Scientist: The target is an Rrf2 family transcriptional regulator from Bacteria candidate phyla.

Target sequence: MRLMKASEYGIHGVLYLAMQPKGKITLLDEVAEAQNISKSYLSKIFQTYTKIGILKSYRGAHKGFALAKPPEKITLKELIESFEGKFFADECLLGRGDCPRNGKCTVSAKWREAVKAMNMILESTTLEQLRDNLENSSNTDNFKENL

Starting minibinder: SISMKLFDLLPLAYIVAKENYDKLKSPEEREKFIEEMAKEDSKVTGMSEEFLKIILRKMMEIIENQ

The predicted pose of the binder on its target:
Amino acid sequence: MRLMKASEYGIHGVLYLAMQPKGKITLLDEVAEAQNISKSYLSKIFQTYTKIGILKSYRGAHKGFALAKPPEKITLKELIESFEGKFFADECLLGRGDCPRNGKCTVSAKWREAVKAMNMILESTTLEQLRDNLENSSNTDNFKENL
Amino acid sequence: SISMKLFDLLPLAYIVAKENYDKLKSPEEREKFIEEMAKEDSKVTGMSEEFLKIILRKMMEIIENQ
Repeated sequence: MRLMKASEYGIHGVLYLAMQPKGKITLLDEVAEAQNISKSYLSKIFQTYTKIGILKSYRGAHKGFALAKPPEKITLKELIESFEGKFFADECLLGRGDCPRNGKCTVSAKWREAVKAMNMILESTTLEQLRDNLENSSNTDNFKENL
Repeated sequence: SISMKLFDLLPLAYIVAKENYDKLKSPEEREKFIEEMAKEDSKVTGMSEEFLKIILRKMMEIIENQ
């Protein structure tokens, strides 16, 4: 299962906002340029995040975007959920809807447990933690190039 | 890109960590295991080792609480 481009760009765009001074309303163009993302594509992503309450959009002389809630209240799960849908169907790895082993397959059971753990990680990983880890890194160039 | 993404990796990393958990007797051994996994996972995903350590520490906590 792979992240869509929208999820990756969404995470990068929102991280950029979290690294800005508290209270700064940031122009879309600034974010798009800093993260090397298409303005039109980033606009669609940020409108989705505004709709679900992650971002707040500002119009007029002070237009732009800011976080709608503190970074410690923004989860990795909500950043990706709008674009990925539900990741975590209780499905057989072979794509079978009705497994003959009736859920007793050892591979399927280990996979379901692993998927449950992944959900818990996504729910517990905050934008604050992502930001603080990057700010404490000795390799700031790696953030700009890889994240 | 052909690189493996975080969500392709995490379920496999959980399985590996769970299988090895009982052999990691101390917090120091667990942290060393996390560091080594983050280094290898960074090579596969292109994500920073520091970001992966955050994720992998949370994974280890989940296993500990079972």

Colleague: All structures here are modeled, so every effect on binding is a prediction rather than a measurement.

Scientist: Compared with the starting binder, does p.Glu50Asp improve binding?

Colleague: No, predicted binding is on a par, so the start remains the current lead. Either acid, on the binder's third helix, only grazes target Asn133 and Ser137. The pose shifts, but shortening this peripheral side chain seems to matter little.

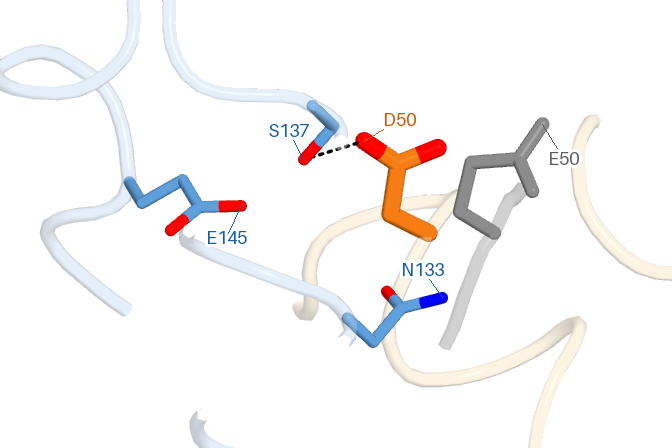
p.Glu50Asp near target Asn133 and Ser137, with the old side chain gray, the new one orange and target residues blue. Each close-up shows one of several predicted models, with close polar atoms joined by dashes; the text counts only contacts that most of the models share.

Scientist: Should I expect p.Ile54Arg to leave binding intact, or change it?

Colleague: Expect a change for the worse. Ile54, on the third helix, rests against target Asn133. The variant has no reliable placement, so I can only infer that a long, charged side chain fits poorly here.

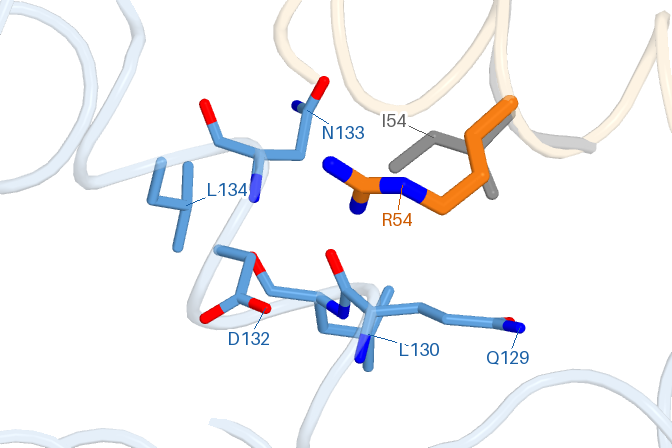
p.Ile54Arg overlaid on the earlier pose, near target Leu130 and Asn133.

Scientist: Would p.Pro11Phe with p.Ile15Met help the binder engage?

Colleague: No, they should hinder engagement. On the first helix, Pro11 sits against target Trp111 and Met118, and Ile15 against Ala114. No dependable pose emerges. Crowding is plausible, but neither mutation can be singled out.

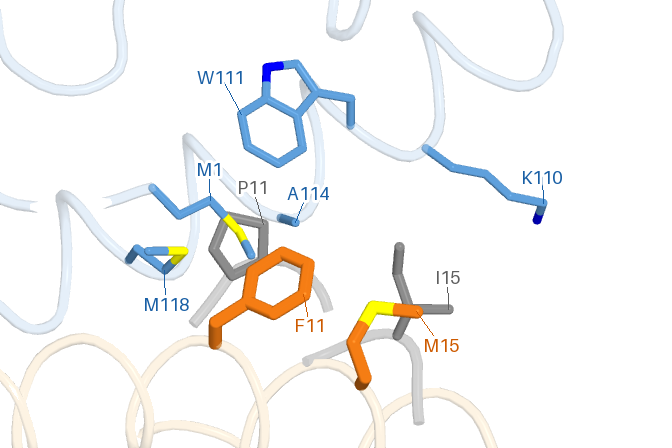
p.Pro11Phe and p.Ile15Met near target Trp111, Ala114 and Met118.

Scientist: Does p.Lys58Thr improve complementarity?

Colleague: No, predicted binding worsens sharply. From the third helix, Lys58 lies along target Ile121 and Thr125 and hydrogen-bonds to Gln129 and the Ser124 backbone. The variant's placement is uncertain, but threonine probably lacks the reach to do both jobs.

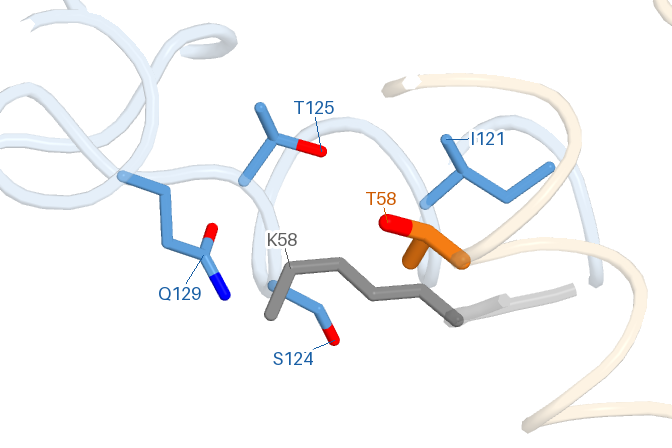
p.Lys58Thr near target Ile121, Ser124, Thr125 and Gln129.

Scientist: Against the current lead, do p.Ser3His and p.Ile54Val improve binding?

Colleague: Yes, predicted binding improves, and both carry forward. Neither residue at loop position 3 makes steady contact. Val54 keeps target Asn133 and adds Leu130, while the pose shifts, bringing binder Phe51 against target Ile11 and Leu76. A smaller side chain may let the helix settle, though valine's contribution isn't isolated.

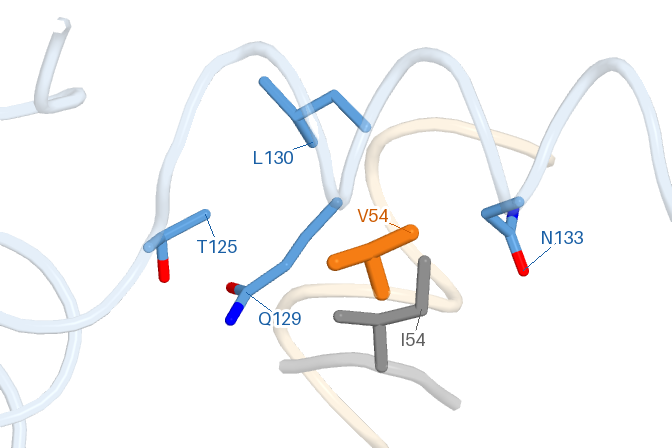
p.Ile54Val near target Leu130 and Asn133.

Scientist: Should p.Phe7Gly leave binding intact, or change it?

Colleague: It should change it for the better, giving a new lead. Phe7, on the first helix, fits against target Ile80, Phe88 and Leu122, whereas glycine makes only glancing contacts. Losing hydrophobic packing usually hurts, but binder Pro11 now reaches target Phe88, and binder Glu50 hydrogen-bonds to target Asn133. Perhaps the ring obstructs a better overall fit.

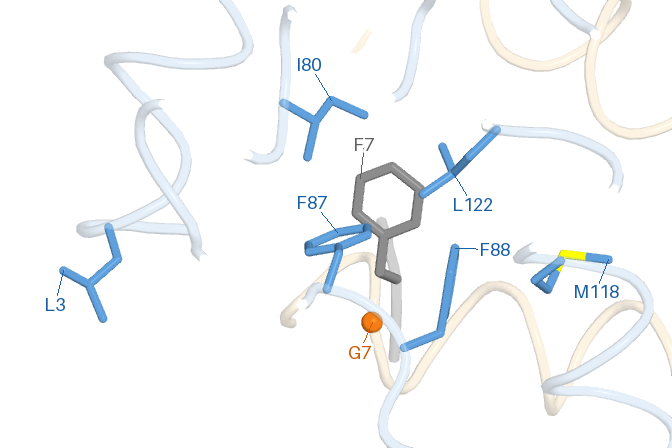
p.Phe7Gly near target Ile80, Phe88 and Leu122.

Scientist: Would you expect p.Asp8Tyr to help engagement?

Colleague: No, modeled engagement seems unaffected, and the lead stands. On the first helix, Asp8 skims target Trp111, while tyrosine nestles against Trp111 and Leu93. Hydrogen bonds to target Asn133 disappear, possibly offsetting that gain.

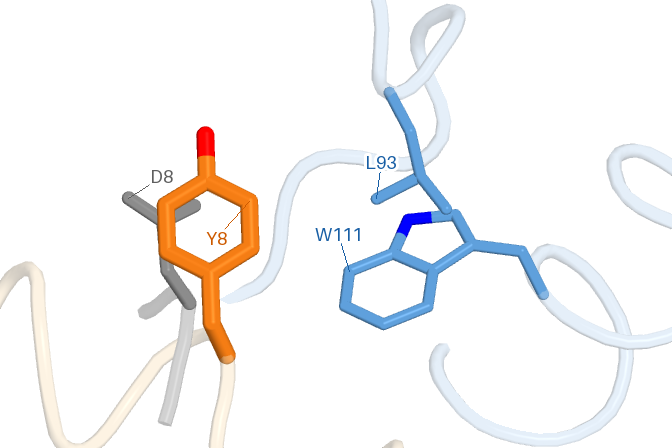
p.Asp8Tyr near target Leu93 and Trp111.

Scientist: Do p.Asp8Tyr, p.Val16Lys, p.Glu50Asp and p.Phe51Ile together improve complementarity?

Colleague: Yes, predicted binding improves, and all carry forward. Tyr8 again meets target Leu93 and Trp111, while first-helix position 16 stays uninvolved. Asp50 keeps target Leu134 but loses the Asn133 hydrogen bonds. On the third helix, Ile51 retains target Leu130 and trades Ile11 and Leu76 for Leu15, and binder Ser48 gains a backbone hydrogen bond to target His12. Isoleucine may suit this hydrophobic patch, but the credit belongs to the combination.

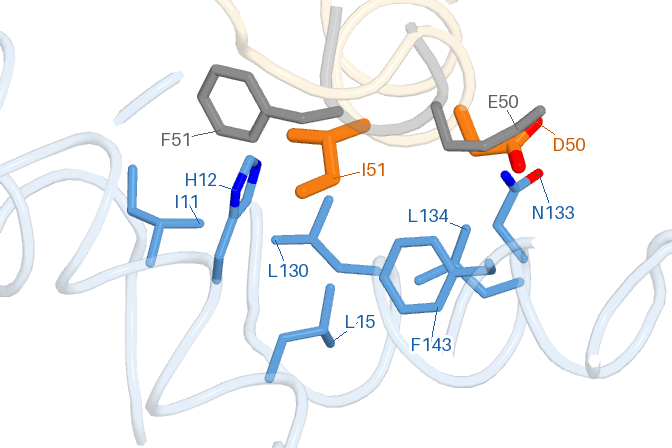
p.Phe51Ile and p.Glu50Asp near target Leu15, Leu130 and Leu134.

Scientist: Does the variant with p.Leu6Val, p.Pro11Met, p.Ile15Tyr and p.Thr45His bind better than the current lead?

Colleague: No, predicted binding declines steeply. On the first helix, Val6 moves from target Met4 and Phe87 to Leu3, Ile80 and Glu84. Met11 loses target Phe88, and Tyr15 gives up Trp111 while reaching Lys110. His45, on the second helix, picks up target Arg2 and Leu3. Binder Glu19 loses its salt bridge to target Lys110, so the new contacts may come at the expense of better ones.

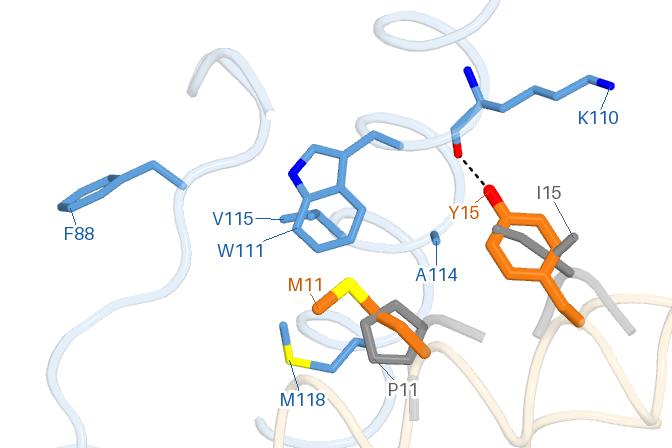
p.Pro11Met and p.Ile15Tyr near target Phe88, Lys110 and Trp111.

Scientist: Should p.Leu6Phe, p.Pro11Asn, p.Glu19Met and p.Arg57Gln leave binding intact, or change it?

Colleague: Expect a change for the worse. Phe6 exchanges target Met4 and Phe87 for Ile80 and Glu84, and polar Asn11 loses target Phe88 and Met118. Uncharged Met19, on the first helix, forfeits the salt bridge to target Lys110. Gln57, on the third, drops a hydrogen bond to target Asn133. Any of these could contribute.

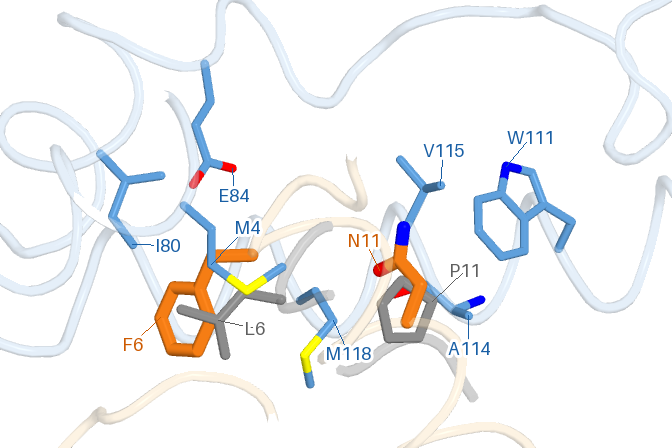
p.Pro11Asn and p.Leu6Phe near target Ile80, Trp111 and Met118.

Scientist: Would p.Ile15Glu with p.Asp50Ser help engagement?

Colleague: No, they should hinder it greatly. Ser50 keeps target Leu134 and adds a backbone hydrogen bond to Asn133. Glu15, however, largely loses isoleucine's packing against target Trp111 and Ala114, and binder Glu19's salt bridge breaks. I suspect the charge beside a nonpolar surface, though it isn't tested alone.

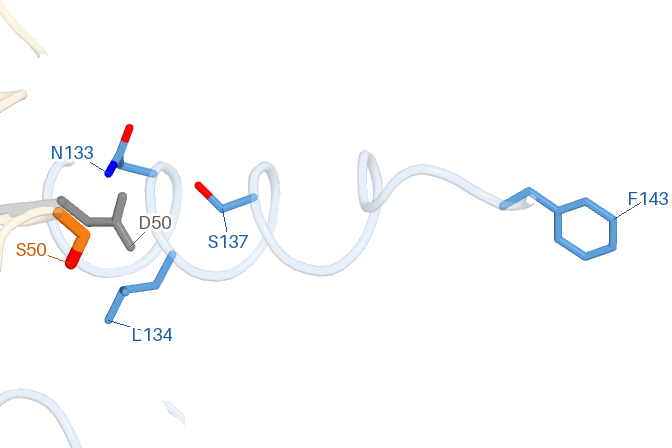
p.Asp50Ser near target Asn133 and Leu134.

Scientist: Does p.Lys5Pro improve complementarity?

Colleague: Yes, predicted binding improves, making this the current lead. Just before the first helix, Lys5 brushes target Met4, and proline merely brushes Glu84. The benefit looks indirect: binder His3 gains a hydrogen bond to target Glu8, and binder Leu6 settles against Glu8 and Ile80. Proline's restricted backbone may help position its neighbors.

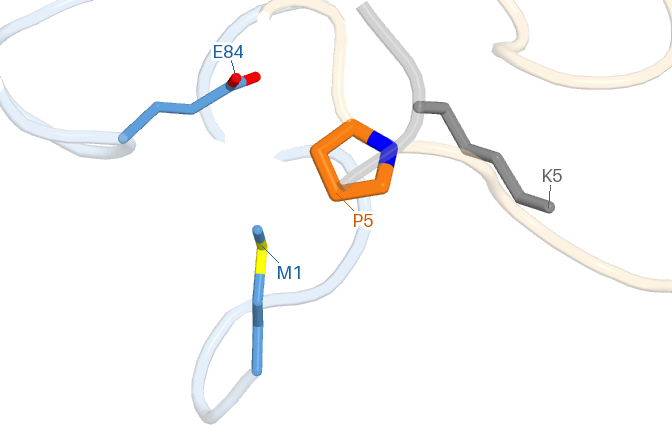
p.Lys5Pro near target Met1 and Glu84, with the Lys5 binder overlaid on the variant's pose.

Scientist: Compared with that lead, do p.Met47Tyr and p.Arg57Asp improve binding?

Colleague: No, predicted binding declines. In the loop before the third helix, Tyr47 keeps methionine's contact with target Ile11 but swaps Glu8 packing for a hydrogen bond to Ser7. Asp57 loses a faint contact with target Asn133. Binder His3 also lets go of target Met4, Lys5 and Glu8, which may contribute.

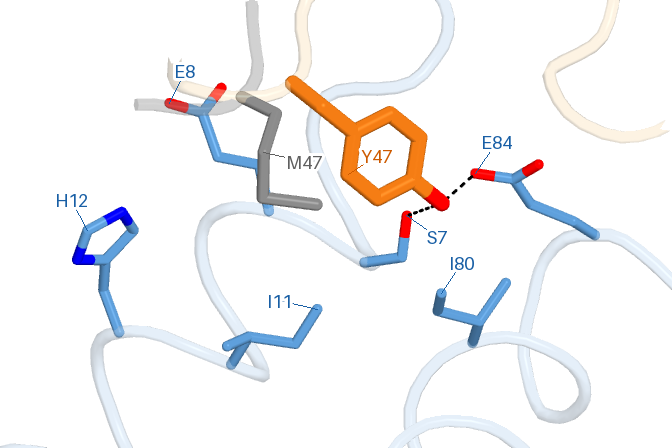
p.Met47Tyr near target Ser7, Glu8 and Ile11.

Scientist: Should p.Leu10Thr, p.Ile15Val, p.Ile55Val and p.Lys58Phe leave binding intact, or change it?

Colleague: Expect a large change for the worse. In the lead, first-helix Leu10 meets target Met118, Ile15 meets Trp111 and Ala114, and third-helix Ile55 meets Leu76. Shrinking them may loosen the fit, and phenylalanine cannot reproduce Lys58's hydrogen bond to target Gln129. Without a trustworthy pose, that remains inference.

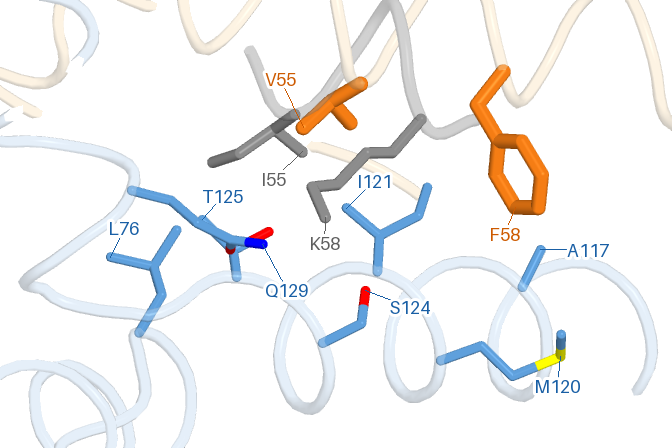
p.Lys58Phe and p.Ile55Val near target Leu76, Ile121 and Gln129.

Scientist: Would you expect p.Lys18Arg to help engagement?

Colleague: No, it should hinder it severely. On the first helix, Lys18 both leans on target Glu113 and forms a salt bridge with it. Arginine keeps only the bridge, and binder His3 and Leu6 lose target Glu8. Shape seems to matter beyond charge, although these contacts don't fully explain so large a drop.

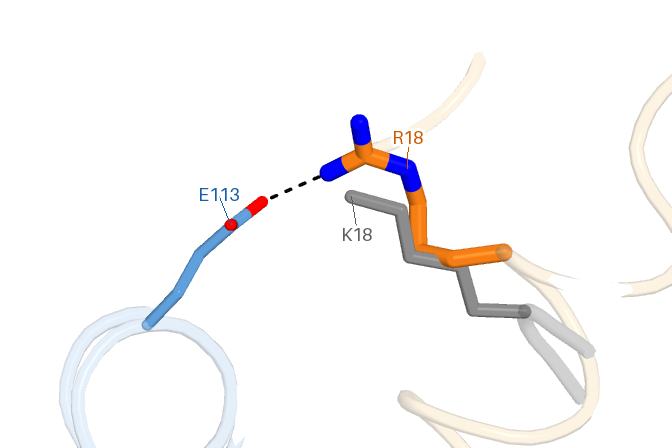
p.Lys18Arg near target Glu113.

Scientist: Does p.Thr45Val improve complementarity?

Colleague: No, predicted binding is essentially unchanged, so the lead stands. These similarly sized second-helix residues both just skim target Glu8. Elsewhere, gained packing against target Phe87 and Phe88 may balance lost contacts with Ile80 and Glu84.

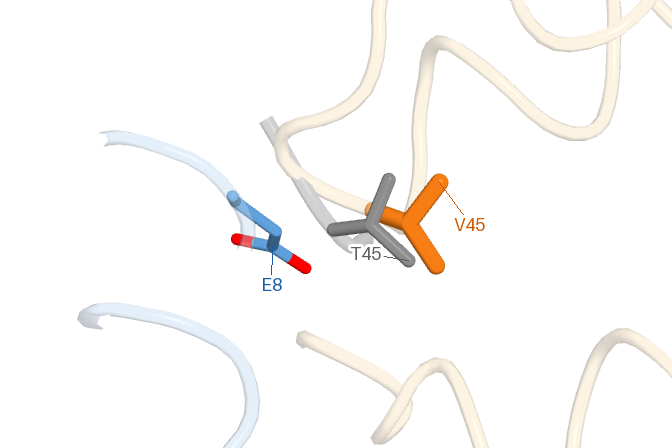
p.Thr45Val near target Glu8.

Scientist: Which design comes out best overall?

Colleague: The lead carrying p.Ser3His, p.Lys5Pro, p.Phe7Gly, p.Asp8Tyr, p.Val16Lys, p.Glu50Asp, p.Phe51Ile and p.Ile54Val. It is predicted to bind far better than the start, with a confidently modeled interface.

Final sequence: SIHMPLGYLLPLAYIKAKENYDKLKSPEEREKFIEEMAKEDSKVTGMSEDILKVILRKMMEIIENQ

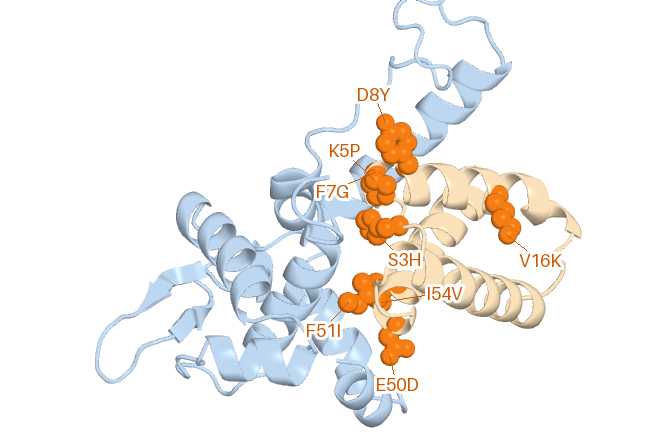
The final complex, with the target pale blue, the binder pale orange and side chains that differ from the start as orange spheres.

Scientist: What does this target want from a binder?

Colleague: The predictions favor nonpolar Leu10, Pro11 and Ile15 against the target helix bearing Trp111, Ala114 and Met118. Beside them, binder Tyr14 and Lys18 engage target Glu113, and binder Glu19 pairs with target Lys110. Near the binder's start, they favor proline at 5 and glycine over phenylalanine at 7.

On the third helix, they favor aliphatic residues at 51, 54 and 55 against target Leu15, Leu76 and Leu130, and lysine at 58 reaching across target Ile121 to Gln129. They argue against arginine at 18 or 54 and threonine at 58. Replacing Pro11 or Ile15 also looks risky, though that evidence comes only from combined mutations.